# Side-chain changes at the interface of a nanobody and a ribosomal subunit interface protein

## The starting complex

The starting design was a 117-residue nanobody, modelled with all three CDR loops against a ribosomal subunit interface protein from Echinimonadaceae, possibly a single domain of it. Every structure and binding effect described here was computed rather than measured.

Target sequence: MNIEITCKTMPVTPSIREHISYAFSKLERLDVQLINPRVVIEKDGNDIMVEARILTPGNEIFAKANHENFQTATNRLVDKLKQQVIRHRGKQTTARTQAA

Starting nanobody, numbered sequentially: QVQLAESGGGLVQPGGSLRLSCSASGGIAGFLYVGWYRQAPGKQRELVASIDVLKPNGTNYADSVKGRFTISRDNVEKRVYLEMNNLKPEDTAVYYCNAVDVGGEYWGQGTQVTVSS

Folding the sequences together gives this model.
């Protein structure tokens, strides 16, 4: 998965890229096409804020999470994105069942 | 505004020990990188020890201090430490604390370490 990662206040290091890529690899198992994922990292007081935007067929998902620990913030972000992917998948399944 | 402050410097005899401490004020987020640098008169600032917080093998030492110096950090109190043992006259320098969060890179003002008989 190719992820566009930005941070206004510091360069995005290889360590940051590796952590985000690993966390987002968990989304690939959900059998939904994920298009042009974009992640923004910024400081929010004493917290790290992470935000993501991902395109899916017929939809767009957004999530953000805050934590003082980078790995925890990223894991929370991915969990929120997973829930949106599952919800979108459930709507597609329900619509197909009703049409049939 | 984030400020780093070093303490624990001073005059010590060869073979002695010092522990440097660095504290952060002004709202630093969780560390992504911490380091200690030093600069002797007429020389360039050089890395002494560092931790890349996200790497499993992210701790690094200059060859000249391996086995004698230990870097550590406290994420809760936002502190960085350098334990210096078996000090030598060539360790004489101003020591600077360096830290990075997602907001940027920060430097302390430095603390003098002098190793002399």
């Amino acid at each position: 998965m190719n992820i566009e990662i930005t941070c206004k206040t510091m360069p995005v290091t290889p360590s940051i890229r590796e952590h985000i890529s690993y966390a987002f690899s968990k989304l690939e198992r959900l059998d939904v096409q994920l298009i042009n994922p974009r992640v923004v990292i910024e400081k929010d007081g004493n917290d790290i804020m992470v935000e993501a935007r991902i395109l899916t067929p017929g939809n767009e998902i957004f999530a953000k999470a805050n934590h003082e620990n980078f790995q925890t913030a990223t894991n929370r972000l991915v969990d929120k994105l997973k829930q949106q992917v599952i919800r979108h998948r459930g709507k597609q399944t329900t619509a197909r069942t009703q049409a049939a | 505004q984030v400020q780093l402050a070093e303490s624990g410097g001073g005059l010590v005899q060869p073979g002695g020990s010092l522990r440097l401490s660095c504290s952060a004020s002004g709202g630093i987020a969780g560390f992504l990188y911490v380091g200690w640098y030093r600069q002797a008169p007429g020389k360039q600032r050089e890395l002494v020890a560092s931790i890349d917080v996200l790497k499993p093998n992210g701790t690094n030492y200059a060859d000249s201090v391996k086995g004698r110096f230990t870097i550590s950090r406290d994420n809760v109190e936002k502190r960085v430490y350098l334990e210096m043992n078996n000090l030598k006259p060539e360790d004489t320098a101003v020591y600077y604390c360096n830290a990075v969060d997602v907001g940027g890179e920060y430097w302390g003002q430095g603390t003098q370490v002098t190793v002399s008989s």

In CDR1, Leu32 packed against target Met10, Ile16 and Phe70, and the Gly27 backbone hydrogen-bonded to target Lys43. CDR2 faced a helical surface, where Asp52 hydrogen-bonded to target Ser15 and Leu54 lay against target Ser15, Ile16, His19, Phe70 and Gln71.

In CDR3, Val100 touched target Met10 and Asp101 formed a salt bridge with target Lys43. Val102 rested on the target's strand residues Ile41, Lys43 and Ile48, with a backbone hydrogen bond to its Thr9. Framework Lys78 paired with target Glu68.

Each variant was built on, and compared with, the best design so far, termed the template. Changes always refer to the nanobody.

## Contacts across the three loops

V53P + K55R was expected to weaken the complex. In CDR2, Val53 had made no steady contact and Lys55 had only grazed target Ser15. The variant had no reliable pose, though proline's restriction of the backbone may have disturbed the loop.

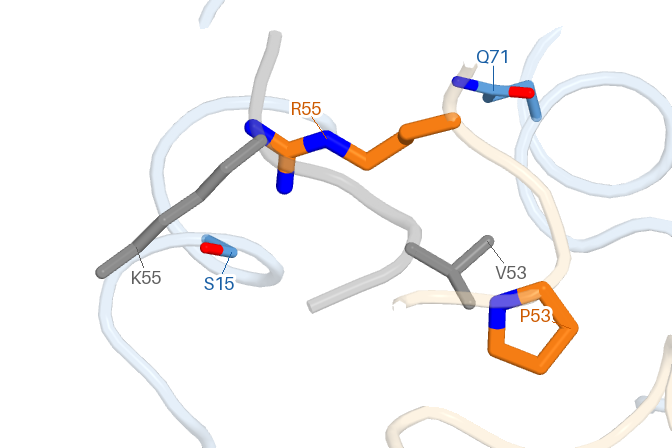
K55R + V53P laid onto the template's pose near target Ser15 and Gln71, with old side chains gray, new ones orange and target residues blue. Each close-up shows one of several predicted models, with close polar atoms joined by dashes; the text goes by what most predictions agree on, which may be fewer bonds.

Benchmarked against the template, D52S + D101G ranked far lower for predicted binding. It removed the carboxylates that had engaged target Ser15 and Lys43. The variant could not be placed with confidence, and the two changes could not be separated.

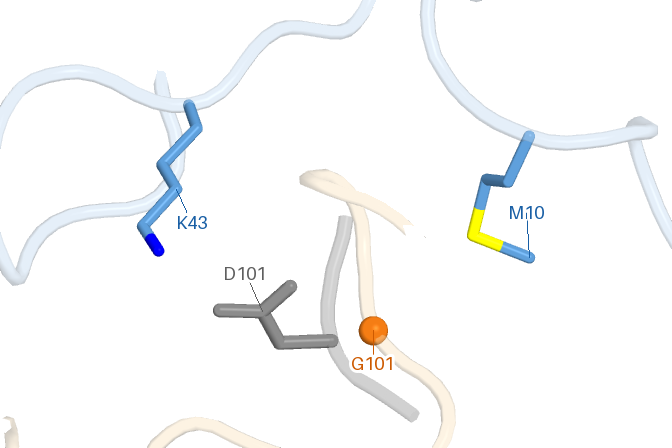
D101G laid onto the template's pose, with target Met10 and Lys43.

G30H + V102S was a heavy loser in predicted binding and gave no dependable pose. Gly30 had merely brushed target Ile48 and Glu68, whereas Val102 had packed on the strands. A small, polar serine would plausibly cover target Ile41 and Ile48 poorly.

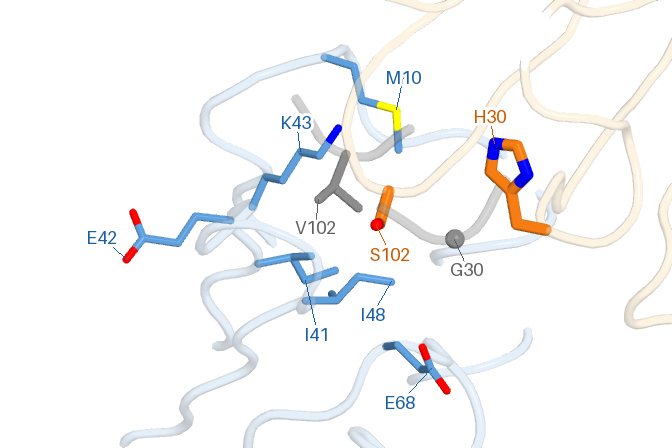
V102S + G30H, with target Met10, Ile41, Glu42, Lys43, Ile48 and Glu68.

With I28L + L54V, predicted affinity fell sharply and the pose became uncertain. Ile28 had been peripheral, near target Lys43 and Asn46, while Leu54 had been nestled against the helices. The shorter valine may have failed to reach target Ile16 and Phe70.

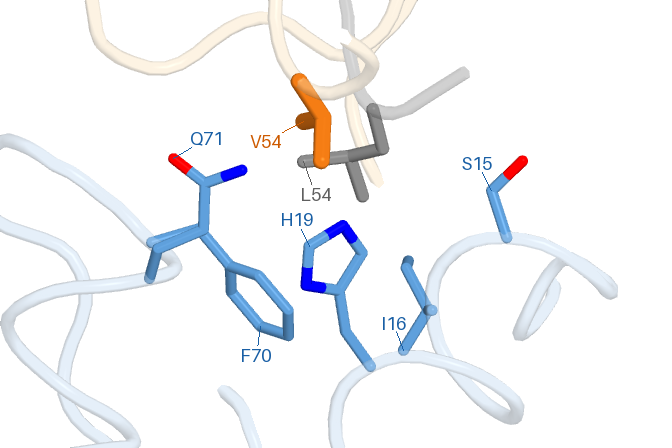
L54V laid onto the template's pose, with target Ser15, Ile16, His19, Phe70 and Gln71.

I28Y + D52G + G103P was expected to weaken the complex greatly. It enlarged a peripheral CDR1 residue, removed the side chain that bonded to target Ser15, and stiffened CDR3 near target Thr9 and Lys43. No trustworthy pose emerged to distinguish these effects.

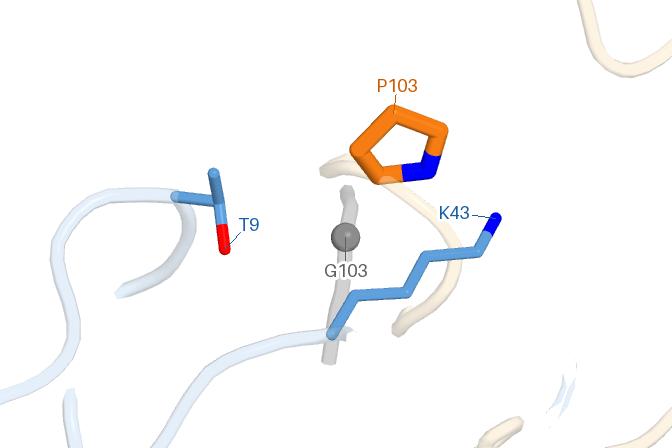
G103P laid onto the template's pose, with target Thr9 and Lys43.

## The Glu68 loop and the helical face

Against the template, A29S + V53F ranked higher for predicted binding. Ala29 had only skimmed the target, but Ser29 packed on and hydrogen-bonded to target Glu68, as suits a hydroxyl beside a carboxylate, and made a backbone bond to target Asn69. Phe53 gained a backbone bond to target Gln71. Either change may have contributed, and both entered the template.

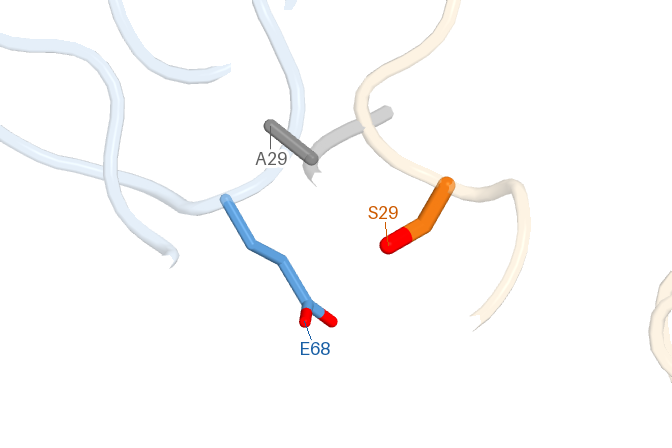
A29S and target Glu68, with the old binder laid onto the new pose.

S29R + D101L lost heavily in predicted binding. Arg29 traded serine's contacts with target Glu68 for a salt bridge and kept the backbone bond. Leu101 gave up the salt bridge to target Lys43 and scarcely reached target Met10, against which the nanobody's Leu32 now packed. These exchanges did not readily explain so large a loss.

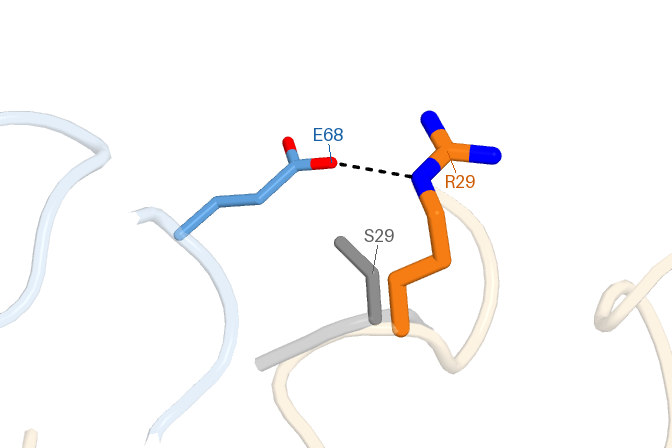
S29R, with target Glu68.

Given D52S + L54S, affinity was predicted to drop steeply. The pose shifted, with Ser52 bonding to target Glu18 instead of Ser15, and Ser54 to target His19. The nanobody's Leu32 and Val102 found new packing, but its Ser29 lost target Glu68 and Asn69. The new polar contacts apparently could not replace the original anchoring of CDR2.

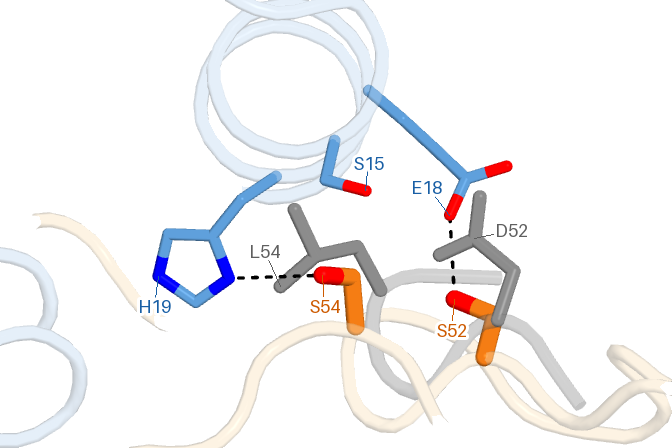
L54S + D52S and target Ser15, Glu18 and His19, with the old binder laid onto the new pose.

## CDR3 on the strands, and its CDR2 partners

D52N + K55G + V102I was expected to weaken the complex severely, and no pose was convincing. The changes neutralized the partner of target Ser15, put a flexible glycine near target Glu18 and enlarged the side chain on the strands. The loss could not be assigned among them.

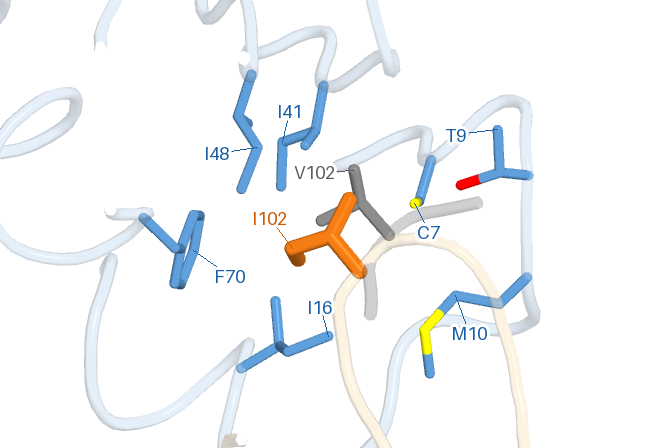
V102I, with target Cys7, Thr9, Met10, Ile16, Ile41, Ile48 and Phe70.

Beside the template, V100M + V102Y + G103N ranked far lower for predicted binding. Three CDR3 residues grew at once, and the pose was unreliable. Tyrosine may have been too bulky for the space valine had occupied against target Ile41 and Ile48.

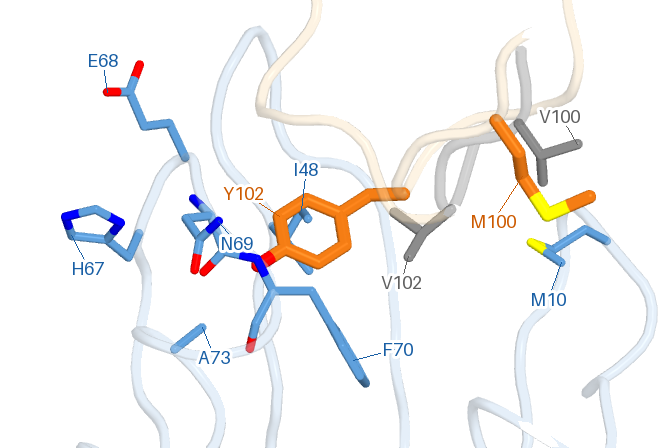
V102Y + V100M laid onto the template's pose, with target Met10, Ile48, His67, Glu68, Asn69, Phe70 and Ala73.

V100M + G103S was a loser for predicted binding. Met100 packed on target Met10 as valine had, and Ser103, like glycine, barely met target Thr9 and Lys43. The contacts therefore offered no explanation, although CDR3 might depend on glycine's backbone freedom.

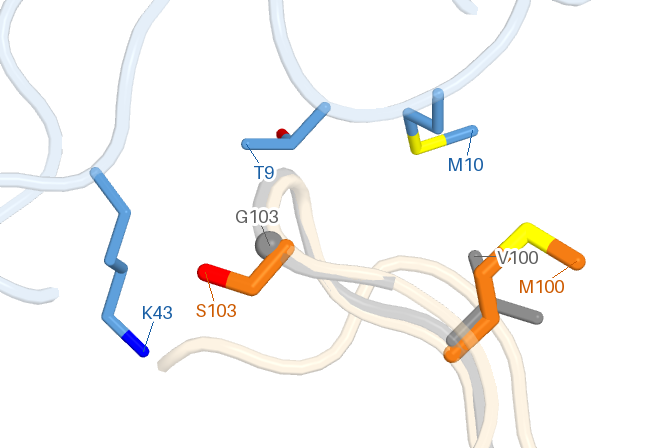
V100M + G103S, with target Thr9, Met10 and Lys43.

With K55R + V102I, affinity was predicted to increase. Where lysine had made only glancing contact, Arg55 hydrogen-bonded to target Ser15 and formed a salt bridge with target Glu18. Ile102, one carbon larger than valine, kept the old contacts and added target Cys7, Glu42 and Phe70, suggesting a fuller fit. Both changes were carried forward. Each had appeared in a lower-ranked variant, which showed how much the accompanying changes mattered.

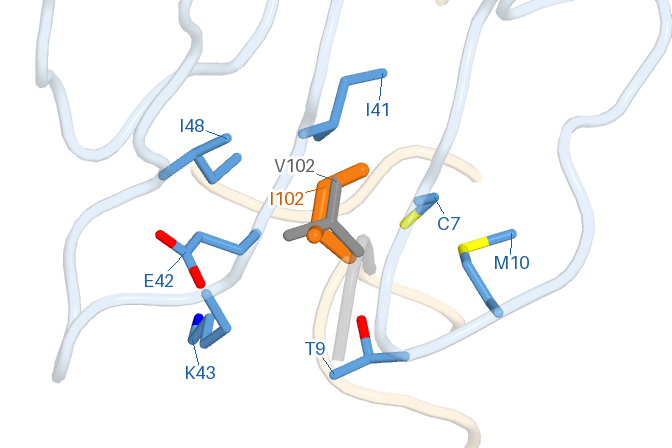
V102I, with target Cys7, Thr9, Met10, Ile41, Glu42, Lys43 and Ile48.

R55V + G103L was expected to weaken the complex markedly. Valine could supply neither of arginine's polar bonds to target Ser15 and Glu18, and leucine added bulk where glycine had hardly touched the target. Without a credible pose, either remained a possible cause.

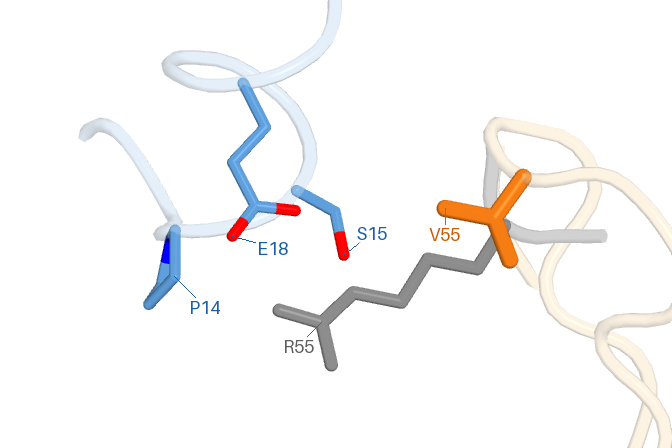
R55V, with target Pro14, Ser15 and Glu18.

Relative to the template, R55K + G103S ranked lower for predicted binding. Lys55 packed on target Ser15 but made neither polar bond, suggesting that charge alone did not replace arginine's reach and multiple donors. Ser103 remained marginal, while the nanobody's Asp101 lost its bridge to target Lys43 and its Ile102 lost target Phe70.

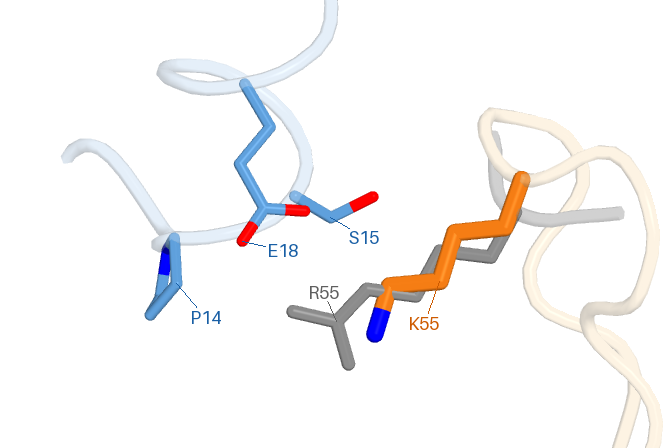
R55K, with target Pro14, Ser15 and Glu18.

S29F + I102L counted as a large loss in predicted binding. Phe29 still packed on target Glu68 but had no hydroxyl to bond to it. Leu102 kept target Thr9, Ile41 and Ile48 and gained Met10, but lost Cys7, Glu42, Lys43 and Phe70. Since the two isomers differ in branching, shape probably mattered here as well as hydrophobicity.

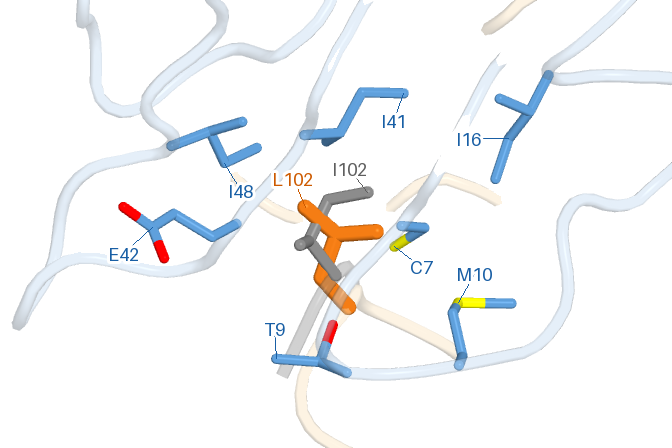
I102L, with target Cys7, Thr9, Met10, Ile16, Ile41, Glu42 and Ile48.

## Charged residues around the hydrophobic patch

Under D52F + I102D + G103D, predicted affinity fell greatly and no pose could be trusted. Phenylalanine removed the side-chain bond to target Ser15, while CDR3 gained two negative charges. Burying Asp102 against target Ile41, Ile48 and Phe70 would probably carry a high cost in lost hydration.

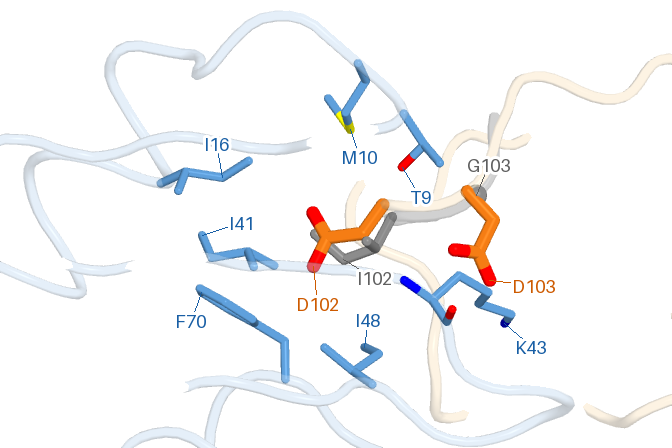
I102D + G103D laid onto the template's pose, with target Thr9, Met10, Ile16, Ile41, Lys43, Ile48 and Phe70.

G30R + Y33S + D101G was expected to strengthen the complex. Arg30 formed a salt bridge with target Glu68, which glycine had only brushed, while the nanobody's Ser29 lost its hydrogen bond there. Position 33 made no steady contact before or after. Gly101 surrendered the bridge to target Lys43, and Ile102 stopped packing on that residue, but Leu32 gained target Met10. The new ion pair was a plausible, though not isolated, source of the gain, and all three changes were kept.

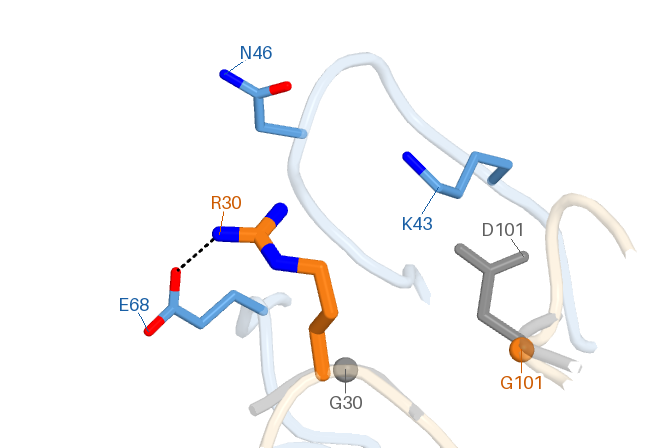
G30R + D101G, with target Lys43, Asn46 and Glu68.

## The resulting interface

This variant was the best overall, ranking far above the start for predicted binding, with an interface modelled at moderate confidence. It carried A29S + G30R + Y33S + V53F + K55R + D101G + V102I.

Its sequence: QVQLAESGGGLVQPGGSLRLSCSASGGISRFLSVGWYRQAPGKQRELVASIDFLRPNGTNYADSVKGRFTISRDNVEKRVYLEMNNLKPEDTAVYYCNAVGIGGEYWGQGTQVTVSS

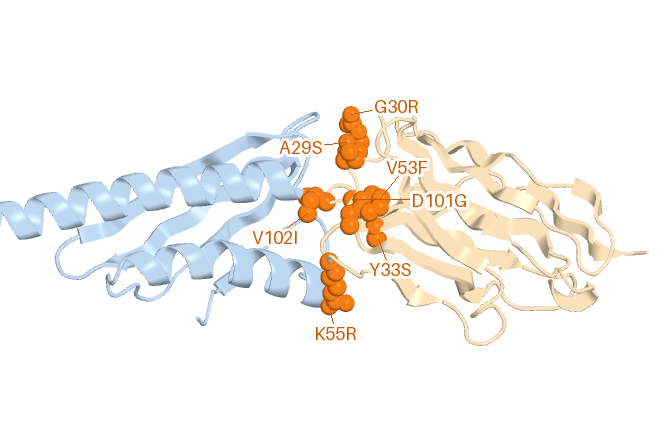
The whole final complex, with the target pale blue, the binder pale orange and side chains that differ from the start as orange spheres.

Although no change was tested alone, the predictions favored a hydrophobic core of three nanobody residues. Leu32 covered target Met10, Ile16 and Phe70, Leu54 lay on the helices, and Ile102 packed on target Ile41, Glu42, Ile48 and Phe70. Variants with a smaller residue at 54, or with serine, aspartate, tyrosine or leucine at 102, all ranked far lower.

Around that core, the predictions favored arginines at nanobody positions 30 and 55, facing target Glu68 and Glu18, a small serine at 29, and Asp52 bonded to target Ser15. Backbone bonds from positions 29, 53 and 102 reached target Asn69, Gln71 and Thr9, respectively. The salt bridge to target Lys43 appeared dispensable. By the same predictions, bulky residues at 29 and any replacement of Asp52 or Gly103 were best avoided, since every variant containing one fell behind its template.